# Nanobody design against a Pacearchaeota peptidase A2 domain protein

The starting design is a 116-residue nanobody (VHH) that sits across a patch of strands and loops on its target, a peptidase A2 domain-containing protein from Candidatus Pacearchaeota. The target sequence may cover just one domain of that protein. All structures and binding changes here come from computation, not from the lab.

Target sequence: MEVYEFAGDLRVMAHFILRVEELSRFVPINAIVDTGSPITLIGPLDTKKMRISKIQLKKLDGRHKPVNIGGGKIKTKIIEKSKLKFGNEFEVEMPVEIPIEDEDNPTQPSLLGVDFMLTTKAKLFFDPHKKEAYFEIED

Starting nanobody: QVQLQESGGGLVQAGGSLRLSCAASGNNIIGYGMGWYRQAPGKEREFVAGIYEGITIEADSVKGRFTISRDNAKNTVYLQMNSLKPEDTAVYYCAAKDYDELTEYWGQGTQVTVSS

This is the structural model for those sequences.
Amino acid sequence: MEVYEFAGDLRVMAHFILRVEELSRFVPINAIVDTGSPITLIGPLDTKKMRISKIQLKKLDGRHKPVNIGGGKIKTKIIEKSKLKFGNEFEVEMPVEIPIEDEDNPTQPSLLGVDFMLTTKAKLFFDPHKKEAYFEIED
Amino acid sequence: QVQLQESGGGLVQAGGSLRLSCAASGNNIIGYGMGWYRQAPGKEREFVAGIYEGITIEADSVKGRFTISRDNAKNTVYLQMNSLKPEDTAVYYCAAKDYDELTEYWGQGTQVTVSS
């Protein structure tokens, strides 16, 4: 993970390769590590890299109610089985979500949310003074 | 504009090995997501292996048997296929993906046939 200054704000960023079994594609993602998000969200710009067809999109289950993320509520579709690969050393299989209404926030960044941390039992260490951040994963 | 040319396909006995090559021309492949895909008769094309910025990923069906690699100096991507099975029989395609321009370039494919 890296700590970036972006638009005057420090961000904890994670880089991973996303592969969705149903789509036969792999996509590089730069995501904000966001303890304010209960979900891992693939933002609208990164979703375009996935090139999801309308037929594929209709097959995905949507959330009944919008989900709260730190910047507001969004409606999403859920991709139940995705692989997130961080470097060549770590990989996790977990759901990710894509926005349905990306016209409202077309620049919404991708988020690596609390669902990732719960799934992997990761502990986030963040020292903004030293511009250091990392996950510690024990099991 | 990237042109991709696959080579190295052929007939091999089960348990054998093949190495596929994908030579790129027209532009260098640095910065592209490079991948191998395959399509068996009557089936949809499926992902086999990919590489982006030194990070490799393989489909579960080939994990531990196939290895993707890249030689930027030769502008070439490779697929080392070991422990081949009859179900690996397919046309194998190389693809280059520009995630910034959302464009994809595909080769014409090379046939791999694994006999029992």
């Amino acid at each position: 993970m890296e700590v970036y200054e972006f638009a005057g704000d420090l961000r904890v960023m994670a880089h991973f390769i996303l592969r969705v079994e149903e789509l036969s594609r792999f996509v590089p993602i730069n995501a904000i590590v966001d303890t304010g998000s209960p979900i891992t969200l693939i933002g609208p710009l990164d979703t375009k890299k996935m090139r999801i067809s309308k037929i594929q999109l209709k097959k995905l289950d949507g959330r009944h109610k919008p989900v709260n993320i730190g910047g507001g509520k969004i409606k999403t579709k859920i991709i139940e089985k995705s692989k997130l690969k961080f470097g060549n050393e770590f990989e996790v299989e977990m759901p990710v979500e894509i926005p349905i209404e990306d016209e409202d926030n077309p620049t919404q960044p991708s988020l690596l949310g609390v669902d990732f941390m719960l799934t992997t039992k990761a502990k986030l260490f963040f020292d903004p003074h030293k511009k250091e951040a990392y996950f510690e994963i024990e099991d | 504009q990237v042109q991709l040319q696959e080579s190295g396909g052929g007939l091999v006995q089960a348990g054998g090995s093949l190495r596929l090559s994908c030579a790129a021309s027209g532009n260098n492949i640095i910065g592209y997501g490079m991948g191998w895909y395959r399509q068996a008769p009557g089936k949809e094309r499926e992902f086999v292996a990919g590489i982006y910025e030194g990070i490799t990923i393989e489909a579960d069906s080939v994990k531990g048997r196939f290895t993707i690699s890249r030689d930027n100096a030769k502008n070439t991507v490779y697929l080392q296929m070991n422990s081949l099975k009859p179900e690996d029989t397919a046309v194998y395609y190389c693809a280059a993906k520009d995630y910034d321009e959302l464009t994809e370039y595909w080769g014409q494919g090379t046939q791999v046939t694994v006999s029992s």

Residues are numbered sequentially along each chain, not by an antibody scheme. In the nanobody's CDR2, Y52, I55 and I57 gather around target I17, while G54 and T56 hydrogen-bond to target N88. Framework F47 rests against target R19, S24 and F26, and framework D60 forms a salt bridge with target K83. In CDR3, Y99 hydrogen-bonds to the backbone of target F26 and lies against V27, P28 and K49. Nanobody L102 meets the target's helical K48 and K49, E104 pairs with target R25 and R51, and K97 sits near R25.

Each step makes one mutation in the baseline, the best design so far, and is compared with it.

Step 1. G35->E weakens predicted affinity for the target. This CDR1 glycine only grazes target F26, whereas the glutamate presses against it. Nanobody Y99 also gains contact with F26, and D100 forms a salt bridge with target K49, but Y99 loses target V27 and K49 and Y52 loses I17. A charged group beside an aromatic ring probably costs more than the new contacts return. G35 stays.

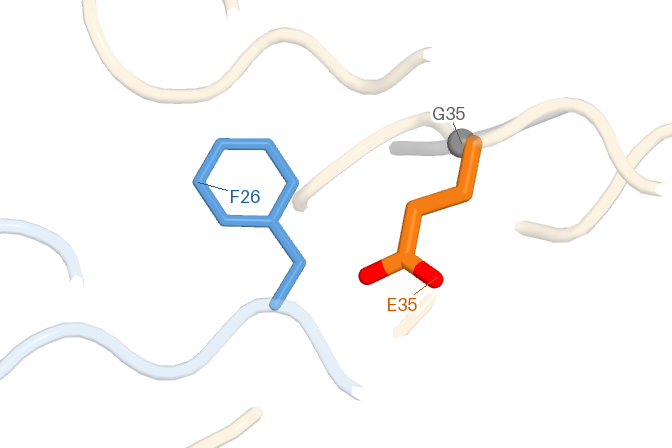
G35->E beside target F26, with the old side chain in gray, the new one in orange and target residues in blue. Throughout, dashed lines are the polar contacts of just the one model drawn; some don't hold up in repeat predictions, and the text doesn't count them.

Step 2. With G35->F, the nanobody is predicted to bind far more loosely than the baseline. The phenylalanine meets target F26, nanobody Y52 and I57 gain contact with target F26 and K85 respectively, and Y37 hydrogen-bonds to the backbone of target S24. These gains do not explain the drop. Since an uncharged residue also does badly, position 35 may simply lack room for a large side chain. The mutation is dropped.

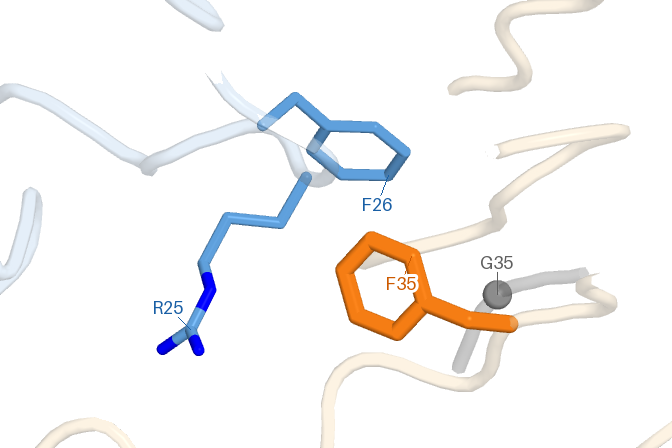
G35->F with target R25 and F26.

Step 3. G54->T is computed to be roughly affinity-neutral. This CDR2 position hydrogen-bonds to target N88 through its backbone, which threonine does as well as glycine. Elsewhere, target R19 trades its contact with nanobody I57 for a salt bridge with D60. The baseline keeps G54.

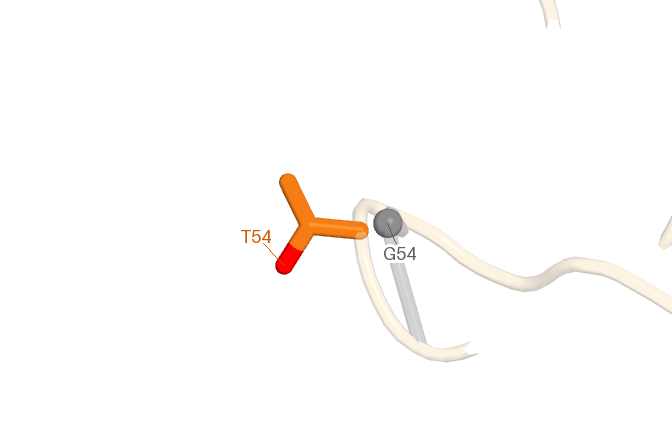
G54->T, with no target residue close enough to be drawn.

Step 4. Y99->L strongly destabilizes the modelled complex. The CDR3 tyrosine supplies a hydrogen bond to the backbone of target F26 and a broad ring against V27, P28 and K49. With leucine, the nanobody cannot be placed reliably on the target, so its new contacts are unknown. Leucine has neither ring nor hydroxyl, and either loss could matter. Y99 is retained.

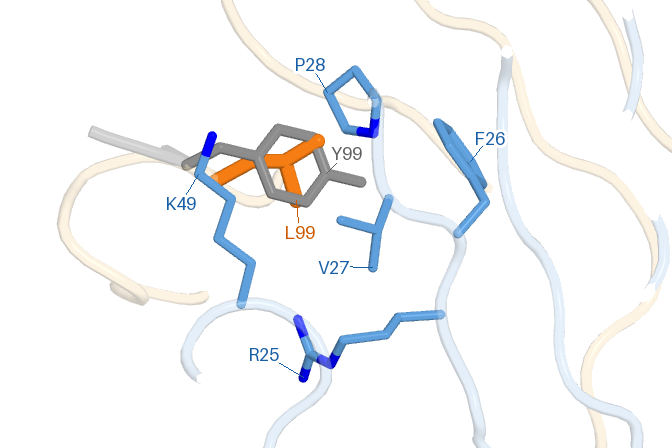
Y99->L with target R25, F26, V27, P28 and K49.

Step 5. Introducing G54->A leaves predicted affinity about where it was. The backbone hydrogen bond to target N88 persists, as it does with threonine. The position appears to work through its main chain and to tolerate a small side chain without profiting from it. The baseline is unchanged.

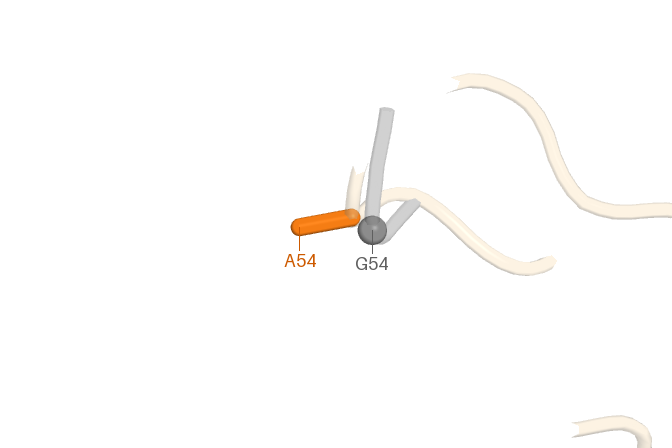
G54->A, with no target residue near enough to show.

Step 6. The M34->I variant is expected to keep about the affinity of the baseline. Methionine and isoleucine both make only glancing contact with target F26 from this CDR1 position, so exchanging one hydrophobic side chain for the other changes little at the interface. M34 stays.

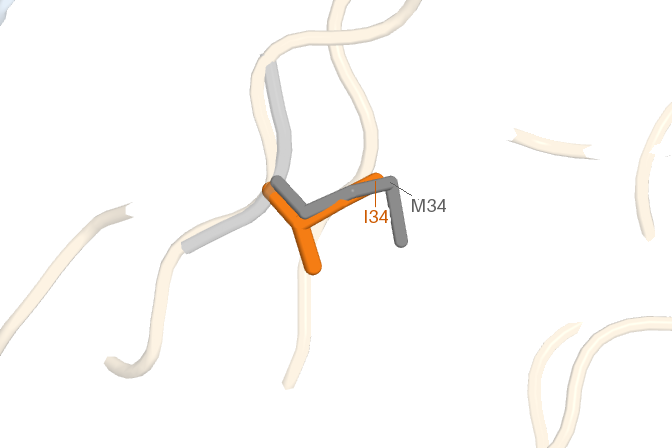
M34->I, with no target residue in drawing range.

Step 7. I57->L improves predicted affinity for the target. Leucine keeps this CDR2 position's contacts with target I17, R19 and F26 and also reaches K85. It is the same size as isoleucine but branches farther from the backbone, which probably fits better among I17, F26 and the nonpolar stems of the arginine and lysine. L57 enters the baseline.

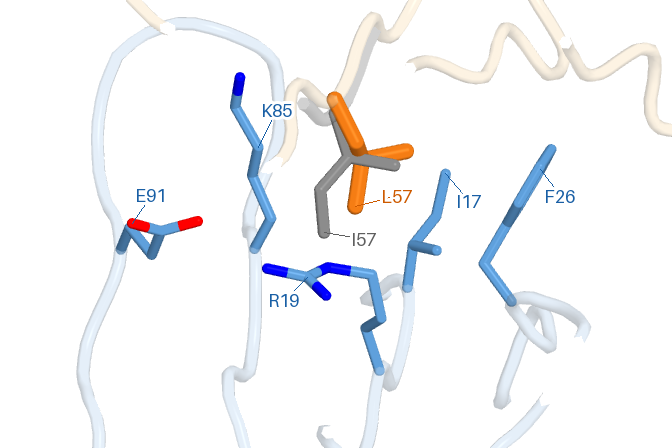
I57->L among target I17, R19, F26, K85 and E91.

Step 8. L57->Y gives a much looser binder than the baseline in the prediction. Tyrosine still touches target R19 and K85, adds K83 and hydrogen-bonds to E91, but it leaves I17 and F26. The larger ring seems to point toward the charged residues, giving up the hydrophobic contacts that both leucine and isoleucine make. L57 is kept.

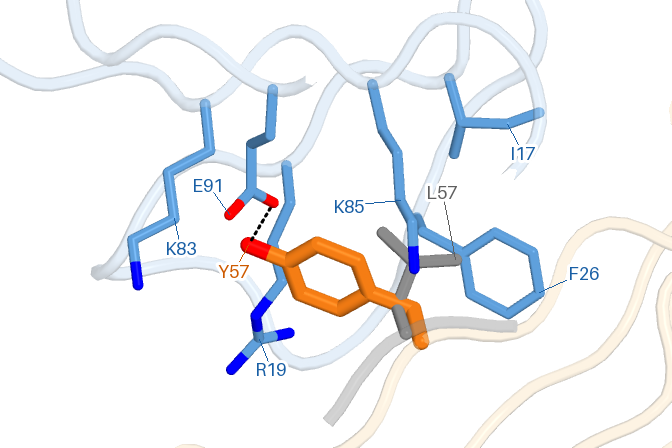
L57->Y among target I17, R19, F26, K83, K85 and E91.

Step 9. G35->D is computed to be strongly affinity-reducing. Like glutamate and phenylalanine, aspartate turns the faint contact with target F26 into a close one, and here nanobody L57 loses target I17. All three replacements score below glycine, which suggests that F26 needs the space glycine leaves open. Burying an acid may add to the cost. G35 remains.

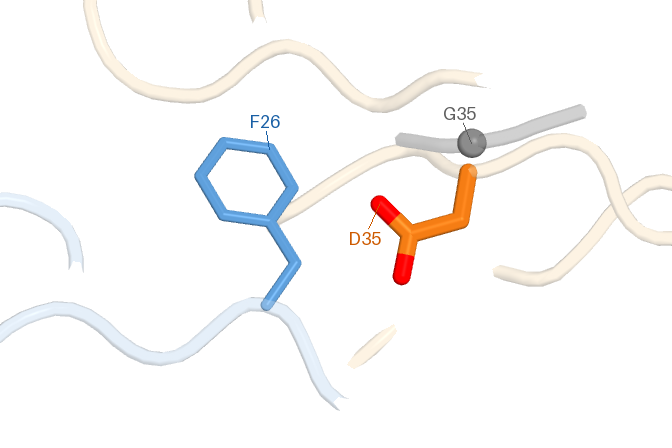
G35->D beside target F26.

Step 10. I55->Q greatly destabilizes the predicted complex. The CDR2 isoleucine lies against target I17, K85 and G87. Glutamine keeps I17 and G87 and hydrogen-bonds to the G87 backbone, but it loses K85, and neighbouring nanobody T56 loses its side-chain hydrogen bond to target N88. A polar amide is probably a poor substitute for a branched hydrocarbon next to I17. The baseline keeps I55.

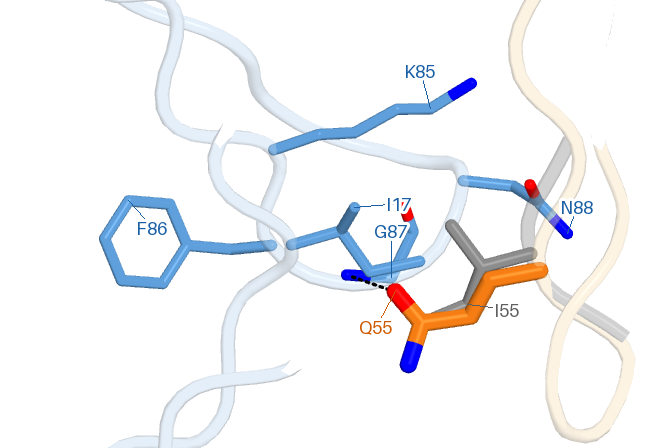
I55->Q with target I17, K85, F86, G87 and N88.

Step 11. Introducing K97->F increases predicted affinity. The CDR3 lysine holds a positive charge close to target R25, while phenylalanine lies against both R25 and F26. The mutation removes a likely repulsion and supplies a ring suited to arginine and aromatic neighbours, though this step cannot separate the two effects. F97 joins L57 in the baseline.

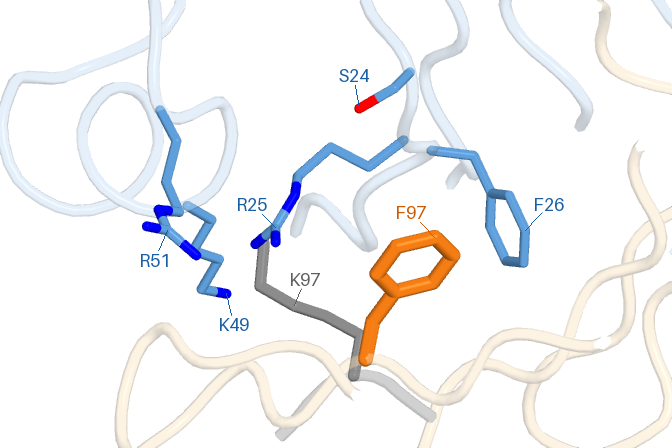
K97->F with target S24, R25, F26, K49 and R51.

Step 12. The I30->S variant is expected to bind about as tightly as the baseline. Neither residue makes lasting contact with the target from this part of CDR1, which fits the indifference to a smaller, more polar side chain. I30 stays.

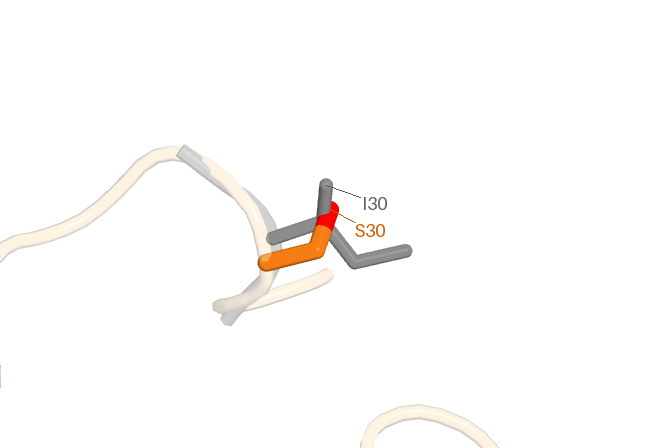
I30->S, with no target residue close enough to appear.

Step 13. A59->L leaves predicted affinity essentially as it is. The CDR2 alanine just brushes target R19, and leucine finds no consistent partner. Extra hydrophobic bulk at this edge of the interface seems to go unused, and A59 is retained.

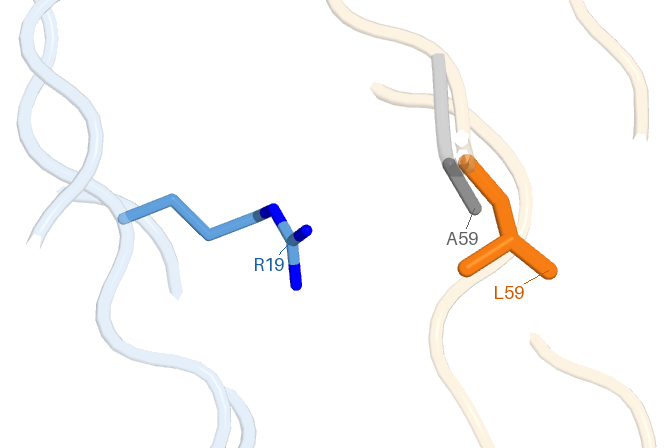
A59->L near target R19.

Step 14. With T56->L, the nanobody is modelled as a tighter binder than the baseline. This CDR2 position keeps its backbone hydrogen bonds to target K85 and N88 but gives up the side-chain bond to N88, which therefore looks dispensable. Nanobody Y37 moves its hydrogen bond from the backbone of target S24 to that of R25, and L57 settles against K85. Nanobody K63 moves away from the like-charged target K83, although D60 approaches the like-charged E91. Leucine adds no contact of its own, so the gain may come from a small shift in how the nanobody sits. L56 is carried forward.

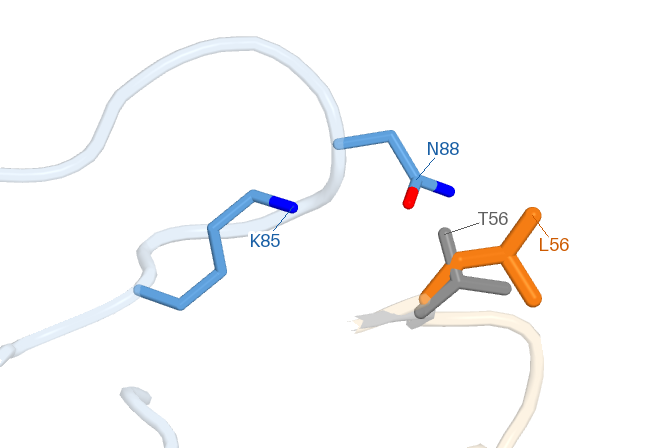
T56->L with target K85 and N88.

Step 15. Y99->I is computed to be strongly affinity-reducing. Isoleucine still reaches target P28 and K49, but it loses F26, V27 and the hydrogen bond to the F26 backbone. Nanobody E104 also loses its salt bridge with target R25, W106 leaves target S24, and the Y37 hydrogen bond returns from R25 to S24. Together with the leucine result, this suggests that tyrosine anchors CDR3 in a way these aliphatic side chains cannot. Y99 stays.

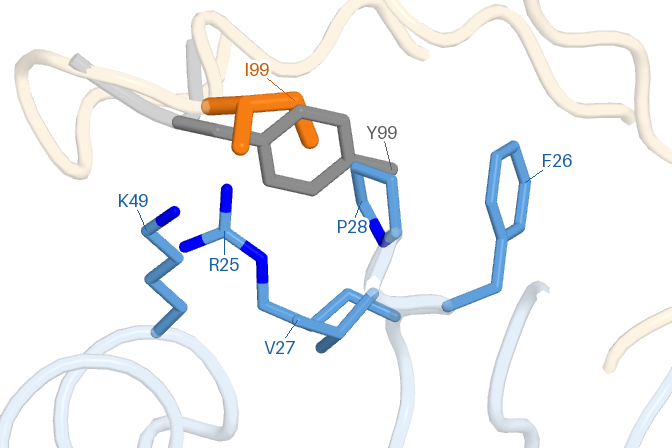
Y99->I with target R25, F26, V27, P28 and K49.

The best design overall is the baseline from step 14, carrying T56->L, I57->L and K97->F. It is predicted to bind far better than the starting nanobody, and its interface is modelled with confidence.

Final nanobody: QVQLQESGGGLVQAGGSLRLSCAASGNNIIGYGMGWYRQAPGKEREFVAGIYEGILLEADSVKGRFTISRDNAKNTVYLQMNSLKPEDTAVYYCAAFDYDELTEYWGQGTQVTVSS

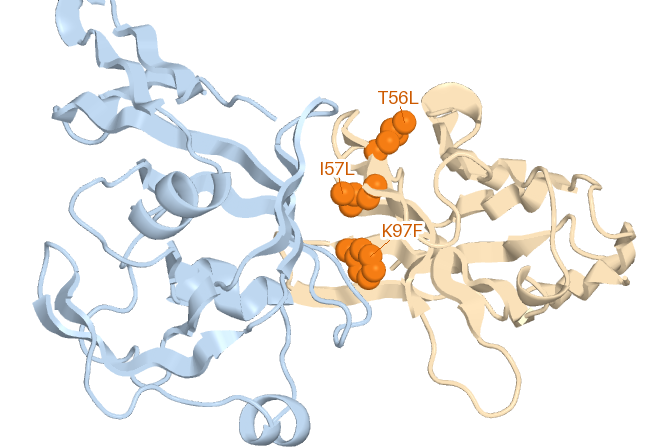
The whole final complex, with the target in pale blue, the nanobody in pale orange and the side chains that differ from the start as orange spheres.

The predictions favor a binder that covers target I17 and F26 with well-fitted nonpolar side chains. In CDR2, that means isoleucine at 55 and leucine at 57, with leucine at 56 and backbone hydrogen bonds to target K85 and N88. In CDR3, they favor tyrosine at 99 along target F26 to P28, and phenylalanine at 97 against R25 and F26. The salt bridges from nanobody D60 to target K83 and from E104 to R25 and R51 are present at both start and finish, though neither residue is tested by mutation. Nanobody positions 30, 34, 54 and 59 tolerate the changes tried without benefit.

The predictions argue against replacing glycine 35 with an acidic or bulky residue, a polar amide at 55, a large aromatic at 57, an aliphatic residue at 99, and a positive charge beside target R25. An added contact or hydrogen bond is not favored when it comes at the expense of the fit around I17 and F26.